Client: What is the target, and where does the binder sit?

Consultant: It is a START domain-containing protein from Flammeovirga, possibly just one domain of it. The site is a hydrophobic patch of helix and loops, with lysines nearby.

Client: Here is the target sequence: MKNIFTSLLLILLLSNKLLAQEWDIDKTENGSITVKSRVFNQENDGKKSQIVQYEASTIADVDISQLLKVIKDASKHKYFSEDTEESKKLRDLPNGEWLVYYLVDAPFPIPNNDLIVKMSMIEGVDEVSLYGTAVPDMYKMEDVKRMTYYNISYEIKKIEDGKSELITKVSMTPVTKAPDFLVKTWLPDGPSDIVKNIIIEAKKVNLD

And the starting minibinder, 80 residues long: RLELIKEFIASLIARVKGNPEIQEVLAGLYEYVDEPEDDDDEDFDVVEFAFEKFLEMYKDDLSPELIEKIRSSFEEALNA

In silico complex, binder last:
């Protein structure tokens, strides 16, 4: 049976959960990258899940076609996603969708893990959006933990010739729960570095 | 041994009541330890790592005497 001190601690913890989950907003790379992020816990039917969300955005001197060639090519993703040991397209699916596999060699306390993402794309005149969601059952199990909740979007907009906006949004549950403050140590630099490295890889793409 | 760690975290929160950032971090640690999802050694390793990171992050905000007490209390809980 909890003592009065333990009960007061639980009341304090519950009062913190009553506050709206606000975004932390950071500017990195001398202000060229904006990262919005938050870490919170969500309960559904007695099961708690840790949710990590971020939106990272920049405007860079690249064309939509350069960004698209990098983002659509799964084999390039390990060059912009830190700790990714393997990234590859598994196969094409109907309706222009495709499956991607990621093997992540994460630093402690996150165990090595993998992720199966079903990707889709909506292409407009001056805008391309790519979406991914975890589909853990669409590939054989490996000898690592498999991530089951992961959603990503890449929104690419033309600003002018040779200049584009990239917005990347992620919502995920890490394969192993860790205290929120440990997860927050990855922010904002983790998402910022991903966006920076996407731009670096996109600049390597030759324009005809 | 996780119960001893919870009680220690609760007492530590009371000792840092002038610092709401540290109290919030410790409250998050208490909630993590108190969750009844898994009792395996994997959770205990994460708690140990979290305490070392906590001490590293706040070493300038805690007295050397308090830091040493935190380390010795956690080691005592580890060996329980």
């Amino acid at each position: 049976m909890k003592n009065i001190f333990t009960s007061l601690l639980l009341i304090l913890l519950l009062s913190n959960k009553l506050l709206a989950q606000e975004w932390d907003i950071d500017k990195t790379e001398n202000g060229s990258i904006t990262v919005k992020s938050r870490v919170f816990n969500q309960e559904n039917d007695g099961k708690k899940s840790q949710i990590v969300q971020y939106e990272a955005s920049t405007i860079a001197d690249v064309d939509i076609s350069q960004l698209l060639k990098v983002i659509k090519d799964a084999s390039k993703h390990k060059y912009f996603s830190e700790d990714t040991e393997e990234s590859k397209k598994l196969r094409d699916l109907p309706n222009g969708e495709w499956l991607v596999y990621y093997l992540v060699d994460a630093p402690f306390p996150i165990p090595n893990n993998d992720l199966i993402v079903k990707m889709s794309m909506i292409e407009g005149v001056d805008e391309v959006s790519l979406y991914g969601t975890a589909v853990p059952d669409m590939y054989k199990m490996e000898d690592v933990k498999r991530m089951t909740y992961y959603n990503i979007s890449y929104e690419i907009k033309k600003i002018e010739d040779g200049k584009s906006e990239l917005i990347t949004k992620v919502s995920m549950t890490p394969v192993t729960k860790a205290p929120d403050f440990l997860v927050k140590t990855w922010l904002p630099d983790g998402p910022s570095d991903i966006v920076k490295n996407i731009i670096i890889e996109a600049k390597k793409v030759n324009l005809d | 041994r996780l119960e001893l760690i919870k009680e220690f975290i609760a007492s530590l929160i009371a000792r840092v009541k002038g610092n709401p950032e540290i109290q919030e971090v410790l409250a998050g640690l208490y909630e993590y330890v108190d969750e009844p999802e898994d009792d395996d050694d994997e959770d205990f390793d994460v708690v140990e790592f979290a305490f070392e990171k906590f001490l590293e992050m706040y070493k300038d905000d805690l007295s050397p005497e308090l830091i040493e007490k935190i380390r010795s209390s956690f080691e005592e809980a580890l060996n329980a």

How do they meet?

Consultant: All structures and outcomes here are computed, so every statement about binding is a prediction rather than a measurement. On binder helix 2, Val25 meets target Phe181 and Leu29 meets Pro179. Binder Tyr32 hydrogen-bonds to the target's Lys177 backbone and lies against Lys177, Ala178 and Pro179, while binder Glu35 forms salt bridges with target Lys48 and Lys177. Helix 3 covers target Phe108, Pro109, Ala178, Phe181, Leu182 and Thr185. Each step is compared with the baseline, the best design so far.

Client: What does Pro36→Leu do, in a binder loop?

Consultant: Predicted affinity rises, and this becomes the baseline. Neither residue holds a target contact, but the binder shifts: its Glu42 gains a salt bridge with target Lys145, and its Ala50 reaches target Pro179. Removing the rigid proline may let the helices settle differently.

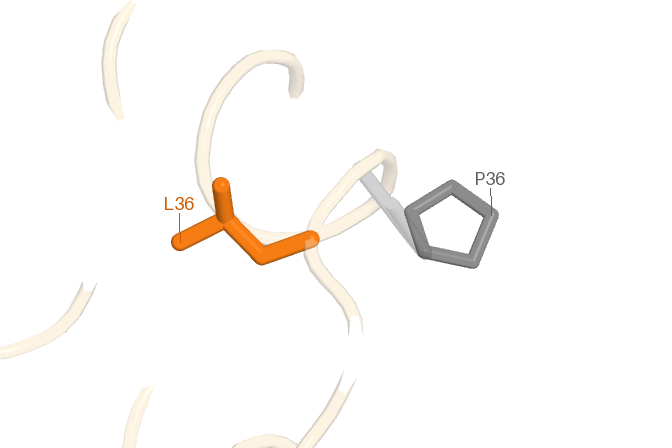
Pro36→Leu, with the old side chain gray and the new orange; target residues, blue in close-ups, are too distant to appear. The close-ups each come from a single predicted structure, whose polar contacts are dashed; a bond that most other predictions lack is treated as absent in the text.

Client: And Asp45→Glu, on helix 3?

Consultant: Predicted affinity holds about level, so the baseline stays. The longer acid only grazes target Phe108. The pose shifts, binder Ala50 trades target Pro179 for Leu182, and the Glu42 bridge and Val46's contact with target Ala178 are lost.

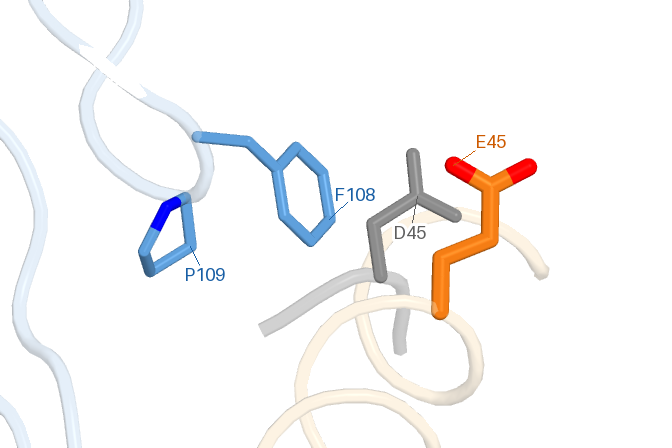
Asp45→Glu beside target Phe108 and Pro109.

Client: What about Glu31→Thr/Tyr32→Trp, on helix 2?

Consultant: Predicted affinity falls. Position 31 stays marginal, and tryptophan keeps tyrosine's contacts. Although binder Leu29 gains target Phe181 in the shifted pose, helix 3 loses the Glu42 bridge, Val46's contact with target Ala178 and Ala50's with Phe181.

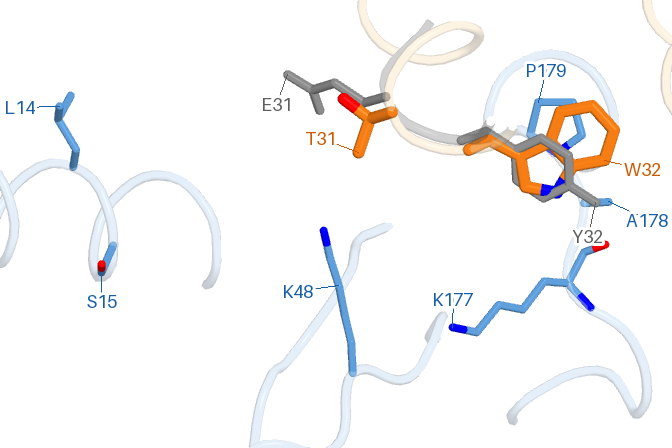
Glu31→Thr/Tyr32→Trp near target Leu14, Lys48, Lys177, Ala178 and Pro179.

Client: Lys17→Trp/Lys53→Glu, in a loop and helix 3?

Consultant: This pair also lowers predicted affinity. Position 17 loses a faint touch on target Asn3, while Glu53 keeps target Leu182 and adds Phe181 as the pose moves. A carboxylate may be costly against those oily residues, but either mutation could be responsible.

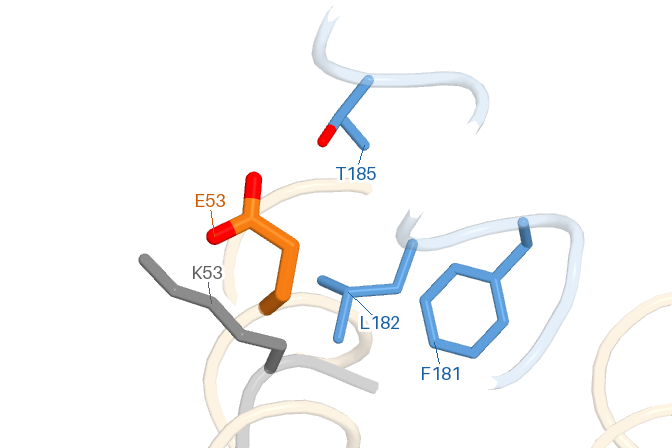
Lys53→Glu beside target Phe181, Leu182 and Thr185.

Client: How does Ala27→Trp/Tyr32→Leu fare, on helix 2?

Consultant: Predicted affinity falls sharply, and the binder cannot be placed reliably. Ala27 has no stable contact in the baseline, so losing Tyr32's ring and hydrogen bond is a plausible cause, though the added tryptophan may also interfere.

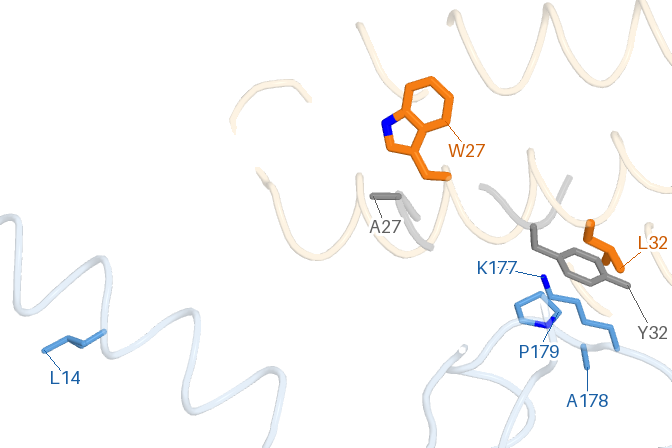
Ala27→Trp/Tyr32→Leu with target Leu14, Lys177, Ala178 and Pro179.

Client: And Glu31→Tyr/Glu42→Gln, across helices 2 and 3?

Consultant: There is a fall in predicted affinity. The pose shifts, and Tyr31 finds no lasting partner. Neutral Gln42 loses both the bridge to target Lys145 and a hydrogen bond to target Thr176, probably the greater cost.

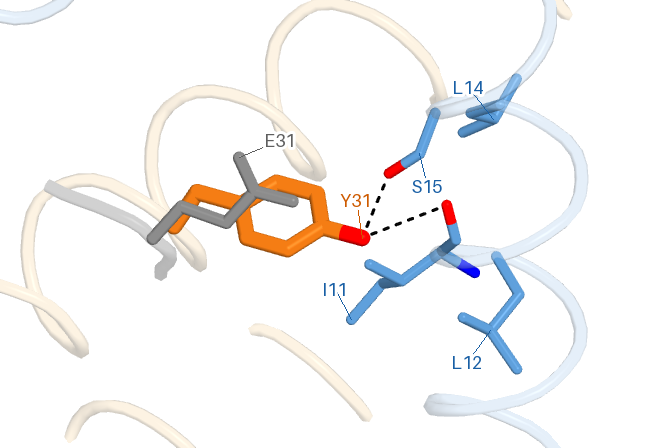
Glu31→Tyr near target Ile11, Leu12, Leu14 and Ser15.

Client: What of Phe8→Leu/Lys53→Thr, on helices 1 and 3?

Consultant: Predicted affinity rises, and both mutations join the baseline. Position 8 stays off the interface. In a shifted pose, Thr53 meets target Phe181 as well as Leu182. Glu53 reaches both too, so being small and uncharged may be what helps, though Leu8 could contribute through the fold.

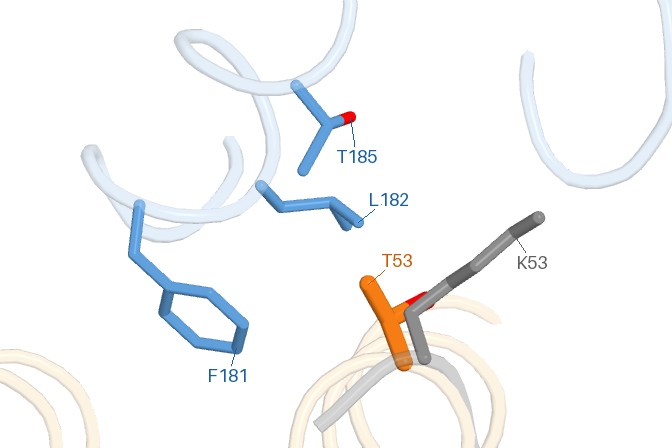
Lys53→Thr beside target Phe181, Leu182 and Thr185.

Client: Next, Val25→Pro/Tyr32→Trp on helix 2?

Consultant: Predicted affinity falls a long way. Pro25 only brushes target Phe181 and may distort the helix, since proline lacks a backbone amide hydrogen. Trp32 keeps its local contacts, but the same helix 3 contacts disappear as with the earlier Trp32 pair.

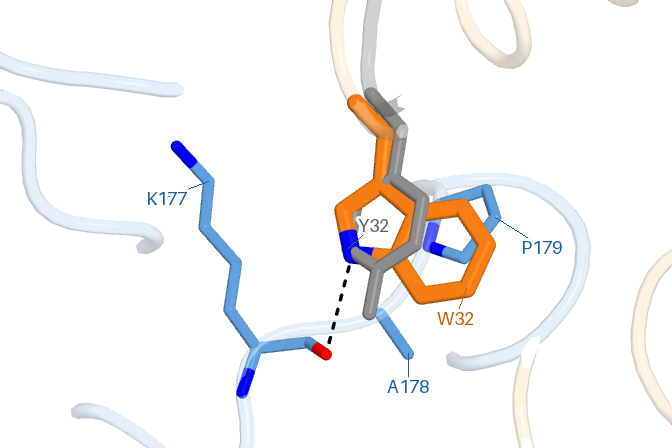
Tyr32→Trp against target Lys177, Ala178 and Pro179.

Client: Tyr32→Thr/Met57→Phe, on helices 2 and 3?

Consultant: The fall in predicted affinity is large, leaving no dependable pose. Threonine is probably too short to replace tyrosine along the target loop, and a rigid ring at 57 might crowd target Phe181, where flexible methionine fits.

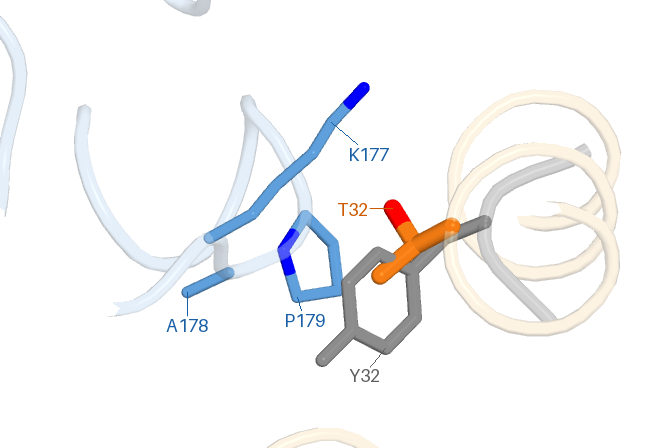
Tyr32→Thr with target Lys177, Ala178 and Pro179.

Client: What does Tyr32→Trp do alone?

Consultant: It lowers predicted affinity. The hydrogen bond and local packing survive, yet the Glu42 bridge goes again, as do Val46's contact with target Ala178 and Ala50's with Phe181. This step ties those losses to tryptophan, whose larger ring may nudge helix 3 away from its partners.

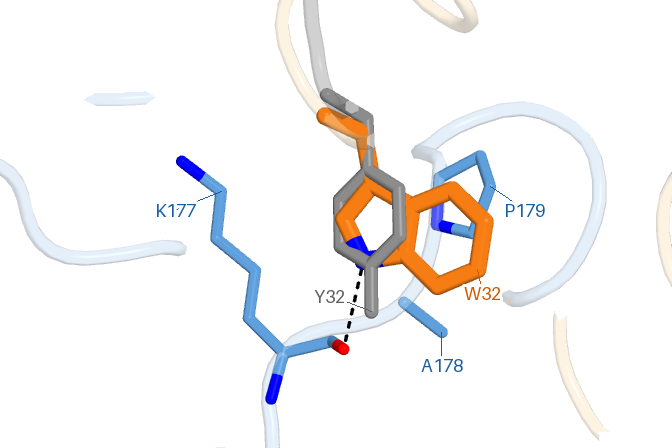
Tyr32→Trp beside target Lys177, Ala178 and Pro179.

Client: And Asp45→Tyr/Val46→Thr, on helix 3?

Consultant: Predicted affinity falls. Tyr45 still rests on target Phe108, while Thr46 keeps target Pro109 but loses Ala178. Swapping a valine methyl for a hydroxyl may suit this nonpolar spot poorly, though the mutations are not separated.

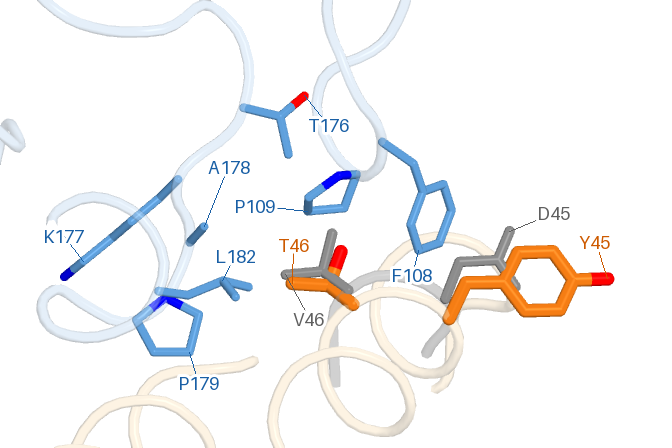
Asp45→Tyr/Val46→Thr near target Phe108, Pro109 and Ala178.

Client: Further along that helix, Phe49→Leu/Ala50→Val?

Consultant: Predicted affinity falls steeply, with no trustworthy placement. In the baseline, Phe49 covers target Pro109 and Leu182, and Ala50 sits against target Pro179 and Phe181. Leucine may leave a gap, while branched valine may not fit.

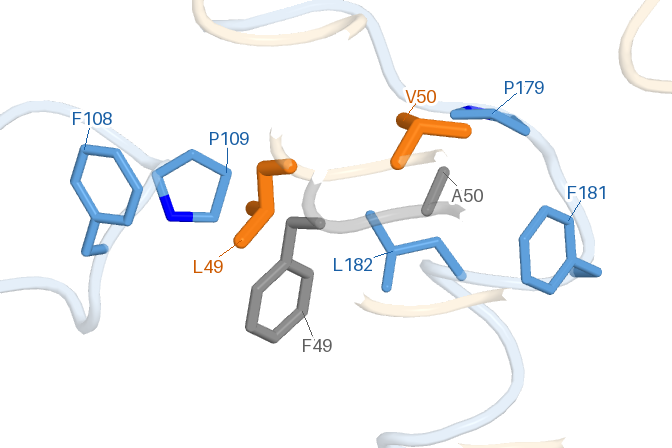
Phe49→Leu/Ala50→Val among target Phe108, Pro109, Pro179, Phe181 and Leu182.

Client: What about Val25→Ile, on helix 2?

Consultant: Predicted affinity is essentially unchanged, and the baseline keeps valine. Both side chains lean on target Phe181, so the extra carbon appears to add little.

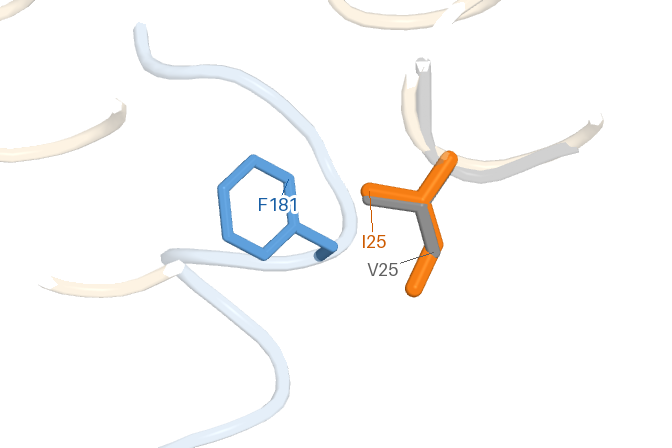
Val25→Ile beside target Phe181.

Client: Phe49→Tyr/Ala50→Glu, on helix 3?

Consultant: This step brings a large fall in predicted affinity, and the pose is too uncertain to read. It introduces a hydroxyl and a charge where the baseline meets target prolines, Phe181 and Leu182, which probably cannot compensate for the water those groups would shed.

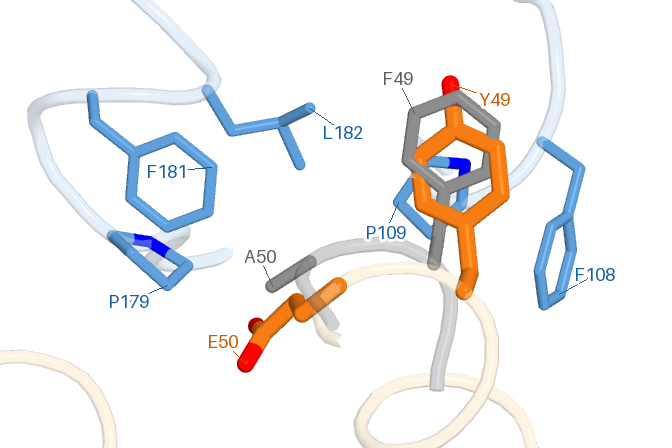
Phe49→Tyr/Ala50→Glu among target Phe108, Pro109, Pro179, Phe181 and Leu182.

Client: And Val25→Pro/Glu31→Arg, on helix 2?

Consultant: Predicted affinity falls. Pro25 retains target Phe181 here, but binder Thr53 loses it, and position 31 gives up its slight touch on target Lys48. Helix strain or a positive charge near that lysine could be responsible.

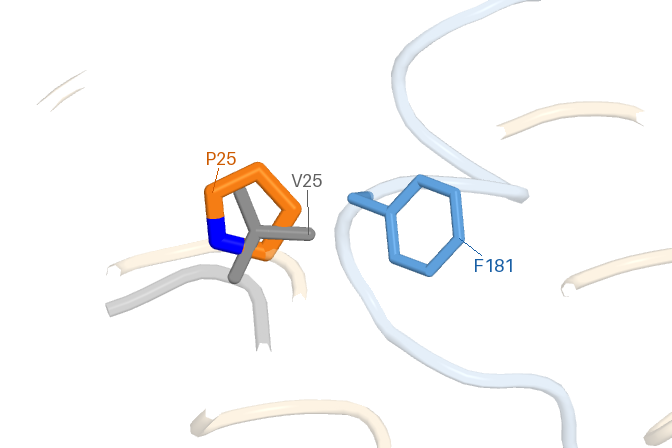
Val25→Pro beside target Phe181.

Client: How about Leu29→Phe/Met57→Leu, on helices 2 and 3?

Consultant: Predicted affinity rises, making this the baseline. Phe29 keeps target Pro179 and adds Phe181, while position 57 moves from target Phe181 to Thr185. Aromatic packing may cover the patch more fully, but neither mutation can take sole credit.

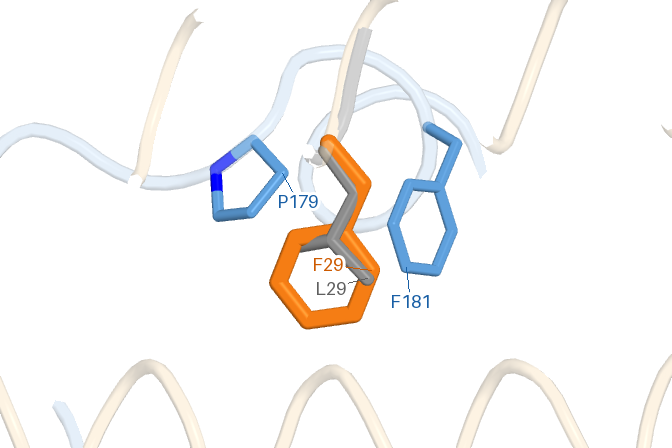
Leu29→Phe with target Pro179 and Phe181, the old binder laid onto the new pose.

Client: Which design is best overall?

Consultant: The one carrying Phe8→Leu/Leu29→Phe/Pro36→Leu/Lys53→Thr/Met57→Leu. Its predicted affinity is far above the starting design's, and its interface is modelled with confidence.

Its sequence is: RLELIKELIASLIARVKGNPEIQEVLAGFYEYVDELEDDDDEDFDVVEFAFETFLELYKDDLSPELIEKIRSSFEEALNA

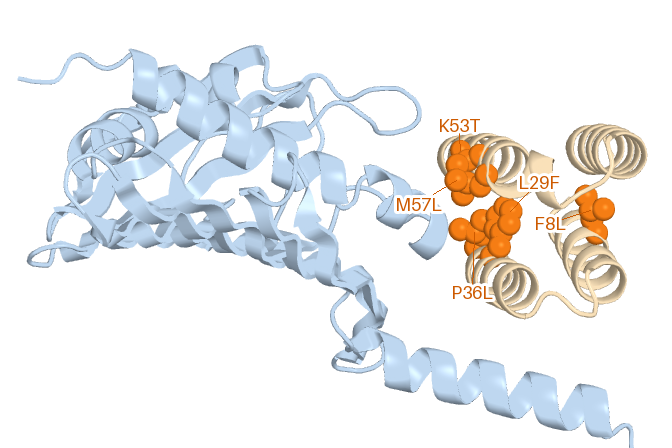
The final complex, with the target pale blue, the binder pale orange and side chains that differ from the start as orange spheres.

Client: So what does this target want from a binder?

Consultant: The predictions favor snug, uncharged packing around target Pro179, Phe181 and Leu182. On the binder, that means valine or isoleucine at 25, phenylalanines at 29, 49 and 54, small Ala50 and neutral Thr53, flanked by nonpolar Val46 and Leu57. They favor tyrosine at 32 for the backbone hydrogen bond, glutamates at 35 and 42 for the target's lysines, and leucine over proline at loop position 36.

They disfavor tryptophan at 32, even with its local contacts intact. Less certainly, because the evidence comes from paired mutations, they argue against nonaromatic residues at 32, proline at 25, losing the charge at 42, a hydroxyl at 46, acid at 53, and disturbing the large and small pairing of Phe49 and Ala50.